Design review of a nanobody against an archaeal thymidylate kinase

The target was a probable thymidylate kinase from a Thermoprotei archaeon.

Target sequence: MSDVKGLLIALEGIDGAGNTTQARLLARWLRRLGLGVVLTKEPTKGAVGRLIRRRLRRKVRDPFLDTLLFAADRAEHVASVIDPALQRGLVVVTDRYVESSIAYQGAEGADMGWVEAVNSFAPRPDLTIVLDIHPSQALARKKGVREGFEDEDFLLRVREILKARACERGYVVVDASKEVTKVHVDVKRAAEGLVKSAFPSIKRR

Starting nanobody: QVQLQESGGGLVQAGGSLRLSCAASGSIDDWLEVTWYRQAPGKQREWVATMDDDGDTDYASSVEGRFTLSRDNAKNTVYLQMNSLKPEDTAVYYCNLLDGSSIYWGQGTQVTVSS

The site took in a helix bearing Arg24, Arg28, Arg31 and Arg32, a strand from Val37 to Lys41, a loop carrying Lys45 and Gly46, and the stretch from Ser80 to Leu90. Numbering is sequential along each chain and follows no antibody scheme. All structures and binding effects described here came from computational prediction, with none measured in a laboratory.

In the starting complex, the nanobody's Glu33 paired with target Arg31, while its Asp58 and Glu64 paired with target Arg32. Its CDR3 loop lay along target Val38, Lys45, Ser80 and Val81, and the framework aromatics Tyr37, Trp47 and Trp105 also rested on the kinase. This nanobody was the first working design, and each mutant was built on and compared with the working design of the time.

The first mutant put tyrosine in place of Asp58 in CDR2 and aspartate in place of Ser102 in CDR3. Computed binding went down. Asp58 had formed salt bridges with target Arg28 and Arg32, whereas Ser102 had only grazed the kinase. The mutant could not be placed reliably. Losing the charge beside the arginines was a plausible cause, though the swaps were not tested separately.

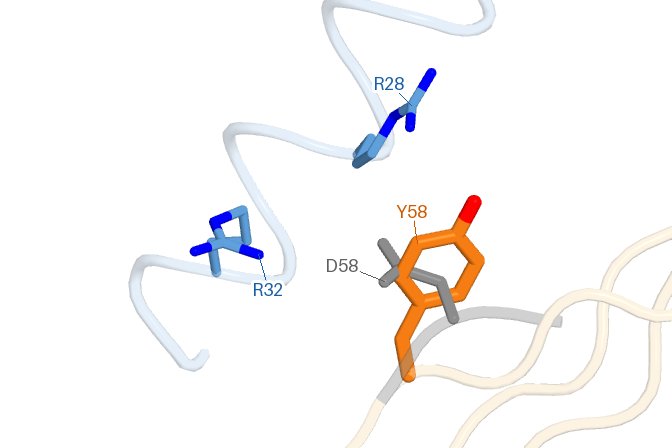
Tyrosine in place of Asp58 near target Arg28 and Arg32, with the old side chain gray, the new one orange and target residues blue. In every panel, a dashed line is a polar contact in that particular model; the text follows the consensus of the predictions, so the two can differ.

With tyrosine in place of Leu32 in CDR1 and glutamine in place of Ser101 in CDR3, computed binding fell. Leu32 had rested against target Lys45, and Ser101 had brushed target Gly46, Ser80 and Val81. Both replacements were larger and may have crowded the target loop, but the predicted complex was too uncertain to tell.

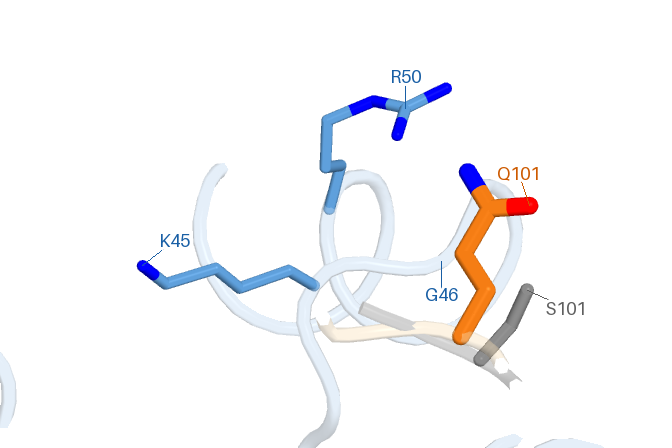
Glutamine in place of Ser101, with target Lys45, Gly46 and Arg50.

Next came glutamate in place of Asp53 in CDR2, and computed binding went up sharply. The aspartate had scarcely reached target Lys45, while the glutamate formed a salt bridge with it. The charge was unchanged, so the extra methylene probably brought the carboxylate within range of the lysine. This mutant became the working design.

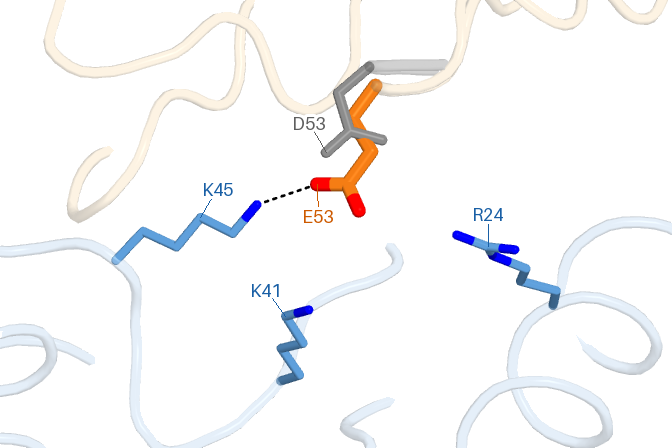
Glutamate in place of Asp53, with target Arg24, Lys41 and Lys45.

Glutamine in place of Leu98 and arginine in place of Ser101, both in CDR3, sent computed binding far down. Leu98 had packed against target Thr40 and Val81; glutamine instead hydrogen-bonded to the backbone of target Leu39. Arg101 lay against target Lys45 and Gly46, and the nanobody's Gly100 lost its backbone hydrogen bond to Gly46. The new contacts apparently could not repay those losses, and a positive charge beside Lys45 may have added to the cost.

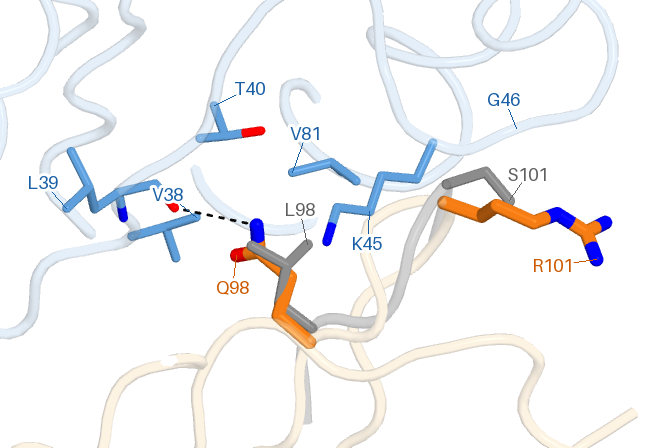
Glutamine in place of Leu98 and arginine in place of Ser101, with target Leu39, Thr40, Lys45, Gly46 and Val81.

A CDR2 mutant carried glycine in place of Asp58 and arginine in place of Tyr59. Computed binding dropped steeply, and no dependable complex emerged. Glycine removed the carboxylate that had paired with target Arg28 and Arg32, and arginine added positive charge where Tyr59 had lightly touched Arg32. Either swap could have spoiled the electrostatic match with this helix.

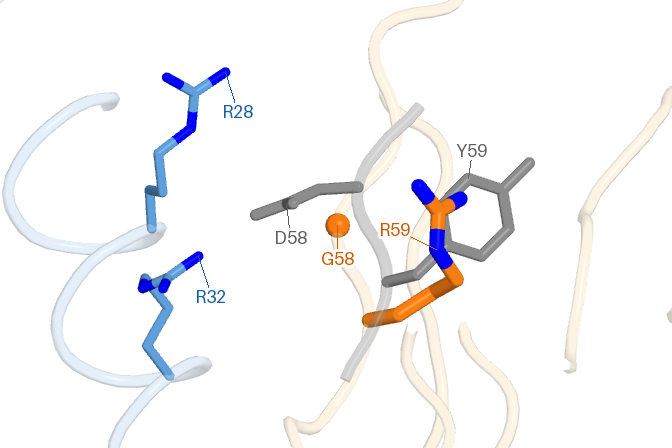
Glycine in place of Asp58 and arginine in place of Tyr59, with target Arg28 and Arg32.

Proline in place of Leu98, tried alone, lowered computed binding greatly. The leucine had covered target Thr40 and Val81, and the mutant's position on the kinase was unresolved. Proline has a shorter reach, restricts the backbone and lacks an amide hydrogen, so it may have both removed packing and distorted CDR3.

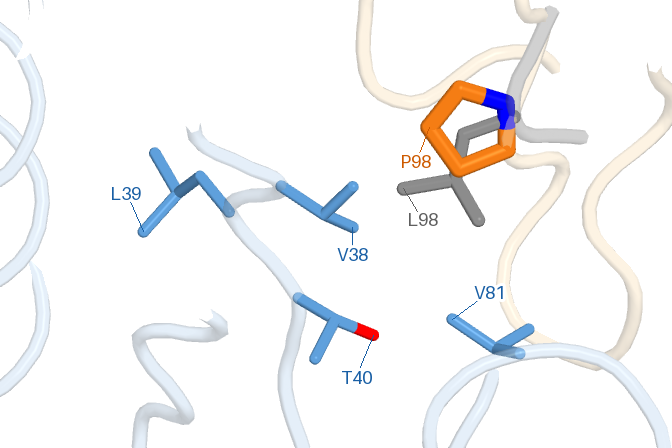
Proline in place of Leu98, with target Val38, Leu39, Thr40 and Val81.

Another single swap put asparagine in place of Gly100 in CDR3. Computed binding went down by a wide margin. The glycine had made backbone hydrogen bonds with target Lys45 and Gly46, and the mutant gave no trustworthy arrangement to compare. That close approach may have depended on glycine's small size or on the backbone angles it allows.

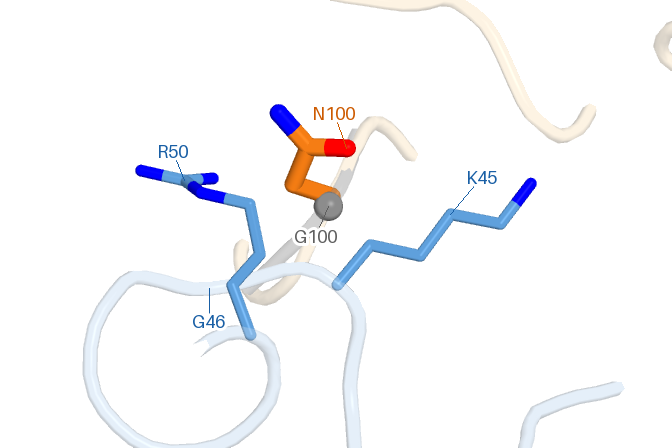
Asparagine in place of Gly100, with target Lys45, Gly46 and Arg50.

When asparagine in place of Leu32 was combined with isoleucine in place of Asp54 in CDR2, computed binding declined. Asn32 only skimmed target Leu39 and Lys45, where leucine had packed against the lysine. Asp54 had formed a salt bridge with target Arg24, and isoleucine found no lasting partner. Both positions gave up contact, so either could have been responsible.

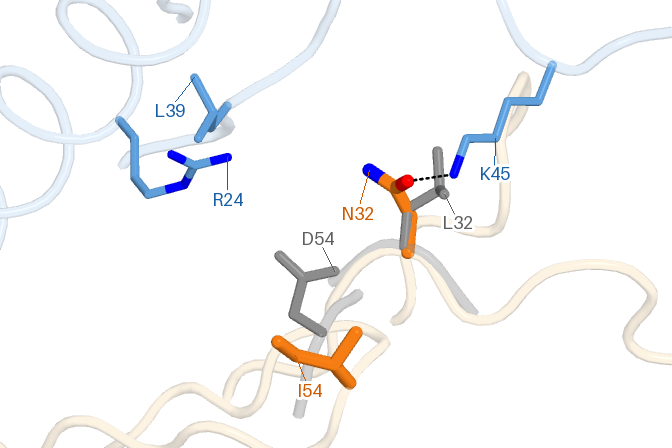
Asparagine in place of Leu32 and isoleucine in place of Asp54, with target Arg24, Leu39 and Lys45.

Glutamate in place of Tyr59 together with tryptophan in place of Gly100 brought a large fall in computed binding. The new contacts could not be established. An acid near target Arg32 seemed chemically reasonable, which left more suspicion on the bulky indole where glycine had met the backbone of target Lys45 and Gly46. That reading agreed with the Asn100 result but did not clear Glu59.

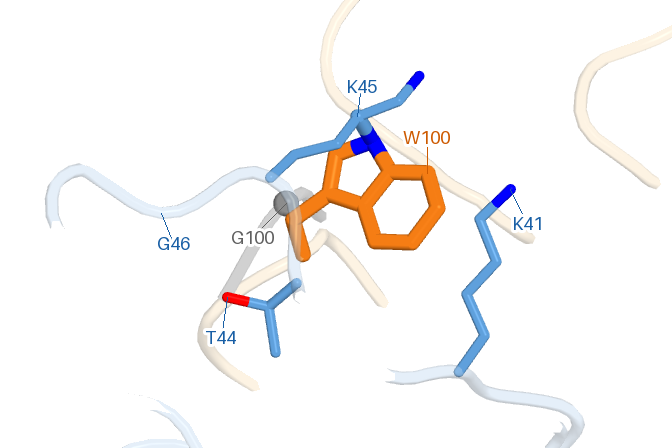
Tryptophan in place of Gly100, with target Lys41, Thr44, Lys45 and Gly46.

The next mutant had aspartate in place of Leu32 and glycine in place of Ser102. Computed binding rose. Asp32 kept the packing against target Lys45 and added a salt bridge, which neither tyrosine nor asparagine could have offered. Gly102, like the serine, stayed at the fringe of target Ser80 and Val81, while the nanobody's Gly100 lost its backbone bond to Lys45. The new charge pair was the likelier source of the gain, and both swaps entered the working design.

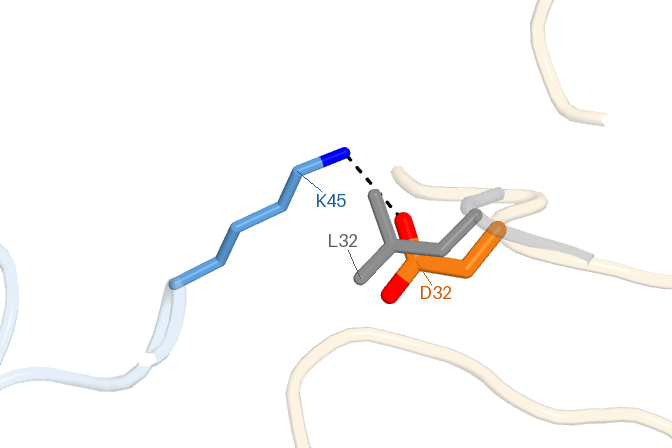
Aspartate in place of Leu32, with target Lys45.

In CDR3, leucine in place of Asp99 and leucine in place of Ile103 raised computed binding. Position 99 had no persistent target contact before or after. Ile103 had packed against target Val38, Val81 and Pro84; leucine lay against Val38 and Ala85 and kept the backbone hydrogen bond with target Ser80. Its different branching may have suited this nonpolar patch, but the contacts did not clearly explain the gain. Both swaps were carried forward.

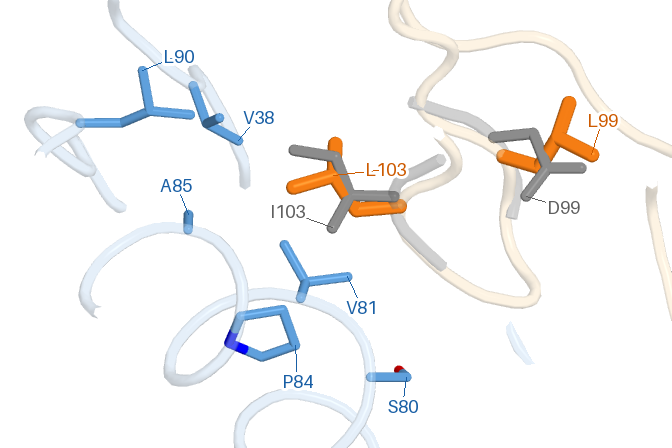
Leucines in place of Ile103 and Asp99, with target Val38, Ser80, Val81, Pro84 and Ala85.

With glutamate in place of Asp30 in CDR1 and serine in place of Leu103, computed binding went down heavily. Asp30 had leaned on target Lys45, and Leu103 on target Val38 and Ala85. The mutant had no reliable placement. A small polar serine would probably have left the nonpolar patch poorly covered, although the longer acid could also have contributed.

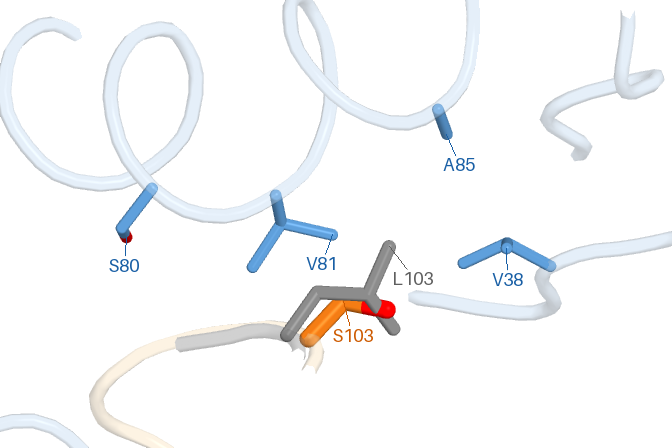
Serine in place of Leu103, with target Val38, Ser80, Val81 and Ala85.

Glutamate in place of Asp58 was then paired with tryptophan in place of Leu98. Computed binding fell a long way, leaving the complex undefined. Glutamate preserved the charge facing target Arg28 and Arg32 but changed its reach, and tryptophan may have been too large for leucine's space against target Val81. The pairing left open whether a longer acid was tolerable at position 58.

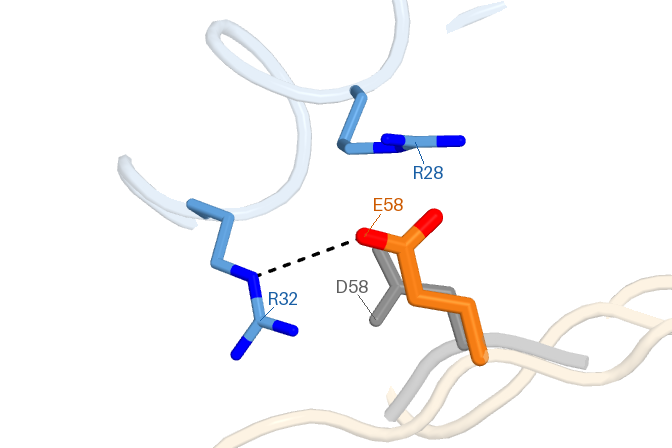
Glutamate in place of Asp58, with target Arg28 and Arg32.

Aspartate in place of Gly100 and tyrosine in place of Leu103 drove computed binding sharply down. By then Gly100 made only faint contact with target Lys45 and Gly46, while Leu103 still sat against target Val38 and Ala85. No convincing complex was predicted. Any attraction between the aspartate and Lys45 was perhaps outweighed by strain in the loop or by the bulk of the tyrosine.

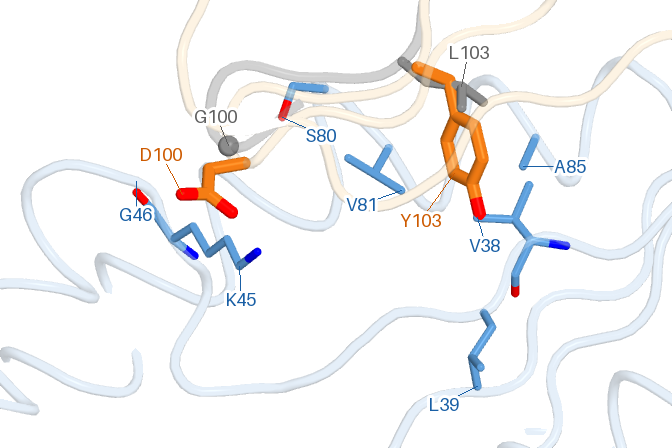
Tyrosine in place of Leu103 and aspartate in place of Gly100, laid onto the earlier design's pose, with target Val38, Lys45, Gly46, Ser80 and Ala85.

In CDR1, methionine in place of Trp31 came with leucine in place of Val34, and computed binding went up. Residue 31 only brushed target Lys45 in either form, and residue 34 held no steady contact with the kinase. Elsewhere in the nanobody, the Asp30 backbone gained a hydrogen bond to target Lys45, and Leu98 regained packing against target Thr40. The benefit may therefore have been indirect, through the way the loops settled. Both swaps were kept.

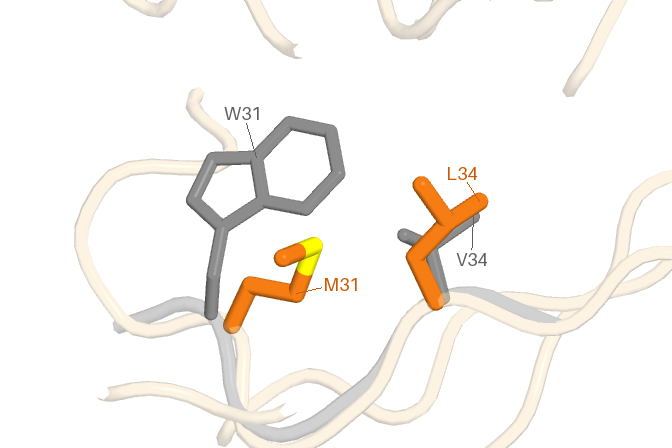
Methionine in place of Trp31 and leucine in place of Val34, with no target residue near enough to draw.

That mutant was the best design overall, with computed binding far above the start and a confidently predicted interface. It differed from the starting nanobody by Met31, Asp32, Leu34, Glu53, Leu99, Gly102 and Leu103.

Final nanobody: QVQLQESGGGLVQAGGSLRLSCAASGSIDDMDELTWYRQAPGKQREWVATMDEDGDTDYASSVEGRFTLSRDNAKNTVYLQMNSLKPEDTAVYYCNLLLGSGLYWGQGTQVTVSS

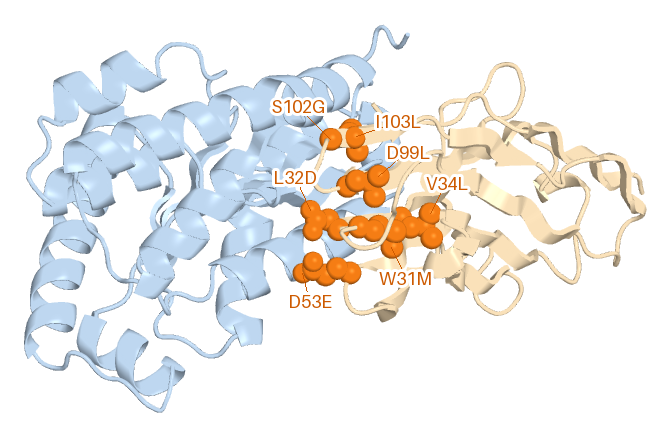
The whole final complex, with the target pale blue, the nanobody pale orange and side chains that differ from the start as orange spheres.

The predictions favored a binder that met this target's basic residues with acids of suitable reach. The clearest case was Glu53, the only gain traced to a single swap, which ended up bridging target Lys41 and Lys45. Asp32 also paired with target Lys45, Glu33 with target Arg31, Asp54 with target Arg24, and Asp58 and Glu64 with target Arg32.

On the less polar surface, the predictions favored medium aliphatic side chains: Leu98 against target Thr40 and Val81, and Leu103 against target Val38 and Ala85, with its backbone bonded to Ser80. The framework's Tyr37, Trp47 and Trp105 supplied further packing but were never varied. The clearest swaps to avoid were proline at binder position 98 and asparagine at 100. Paired swaps also argued, less directly, against other replacements of Leu98 or Gly100, removing the acids at 54 or 58, and putting a small polar or bulky aromatic residue at 103.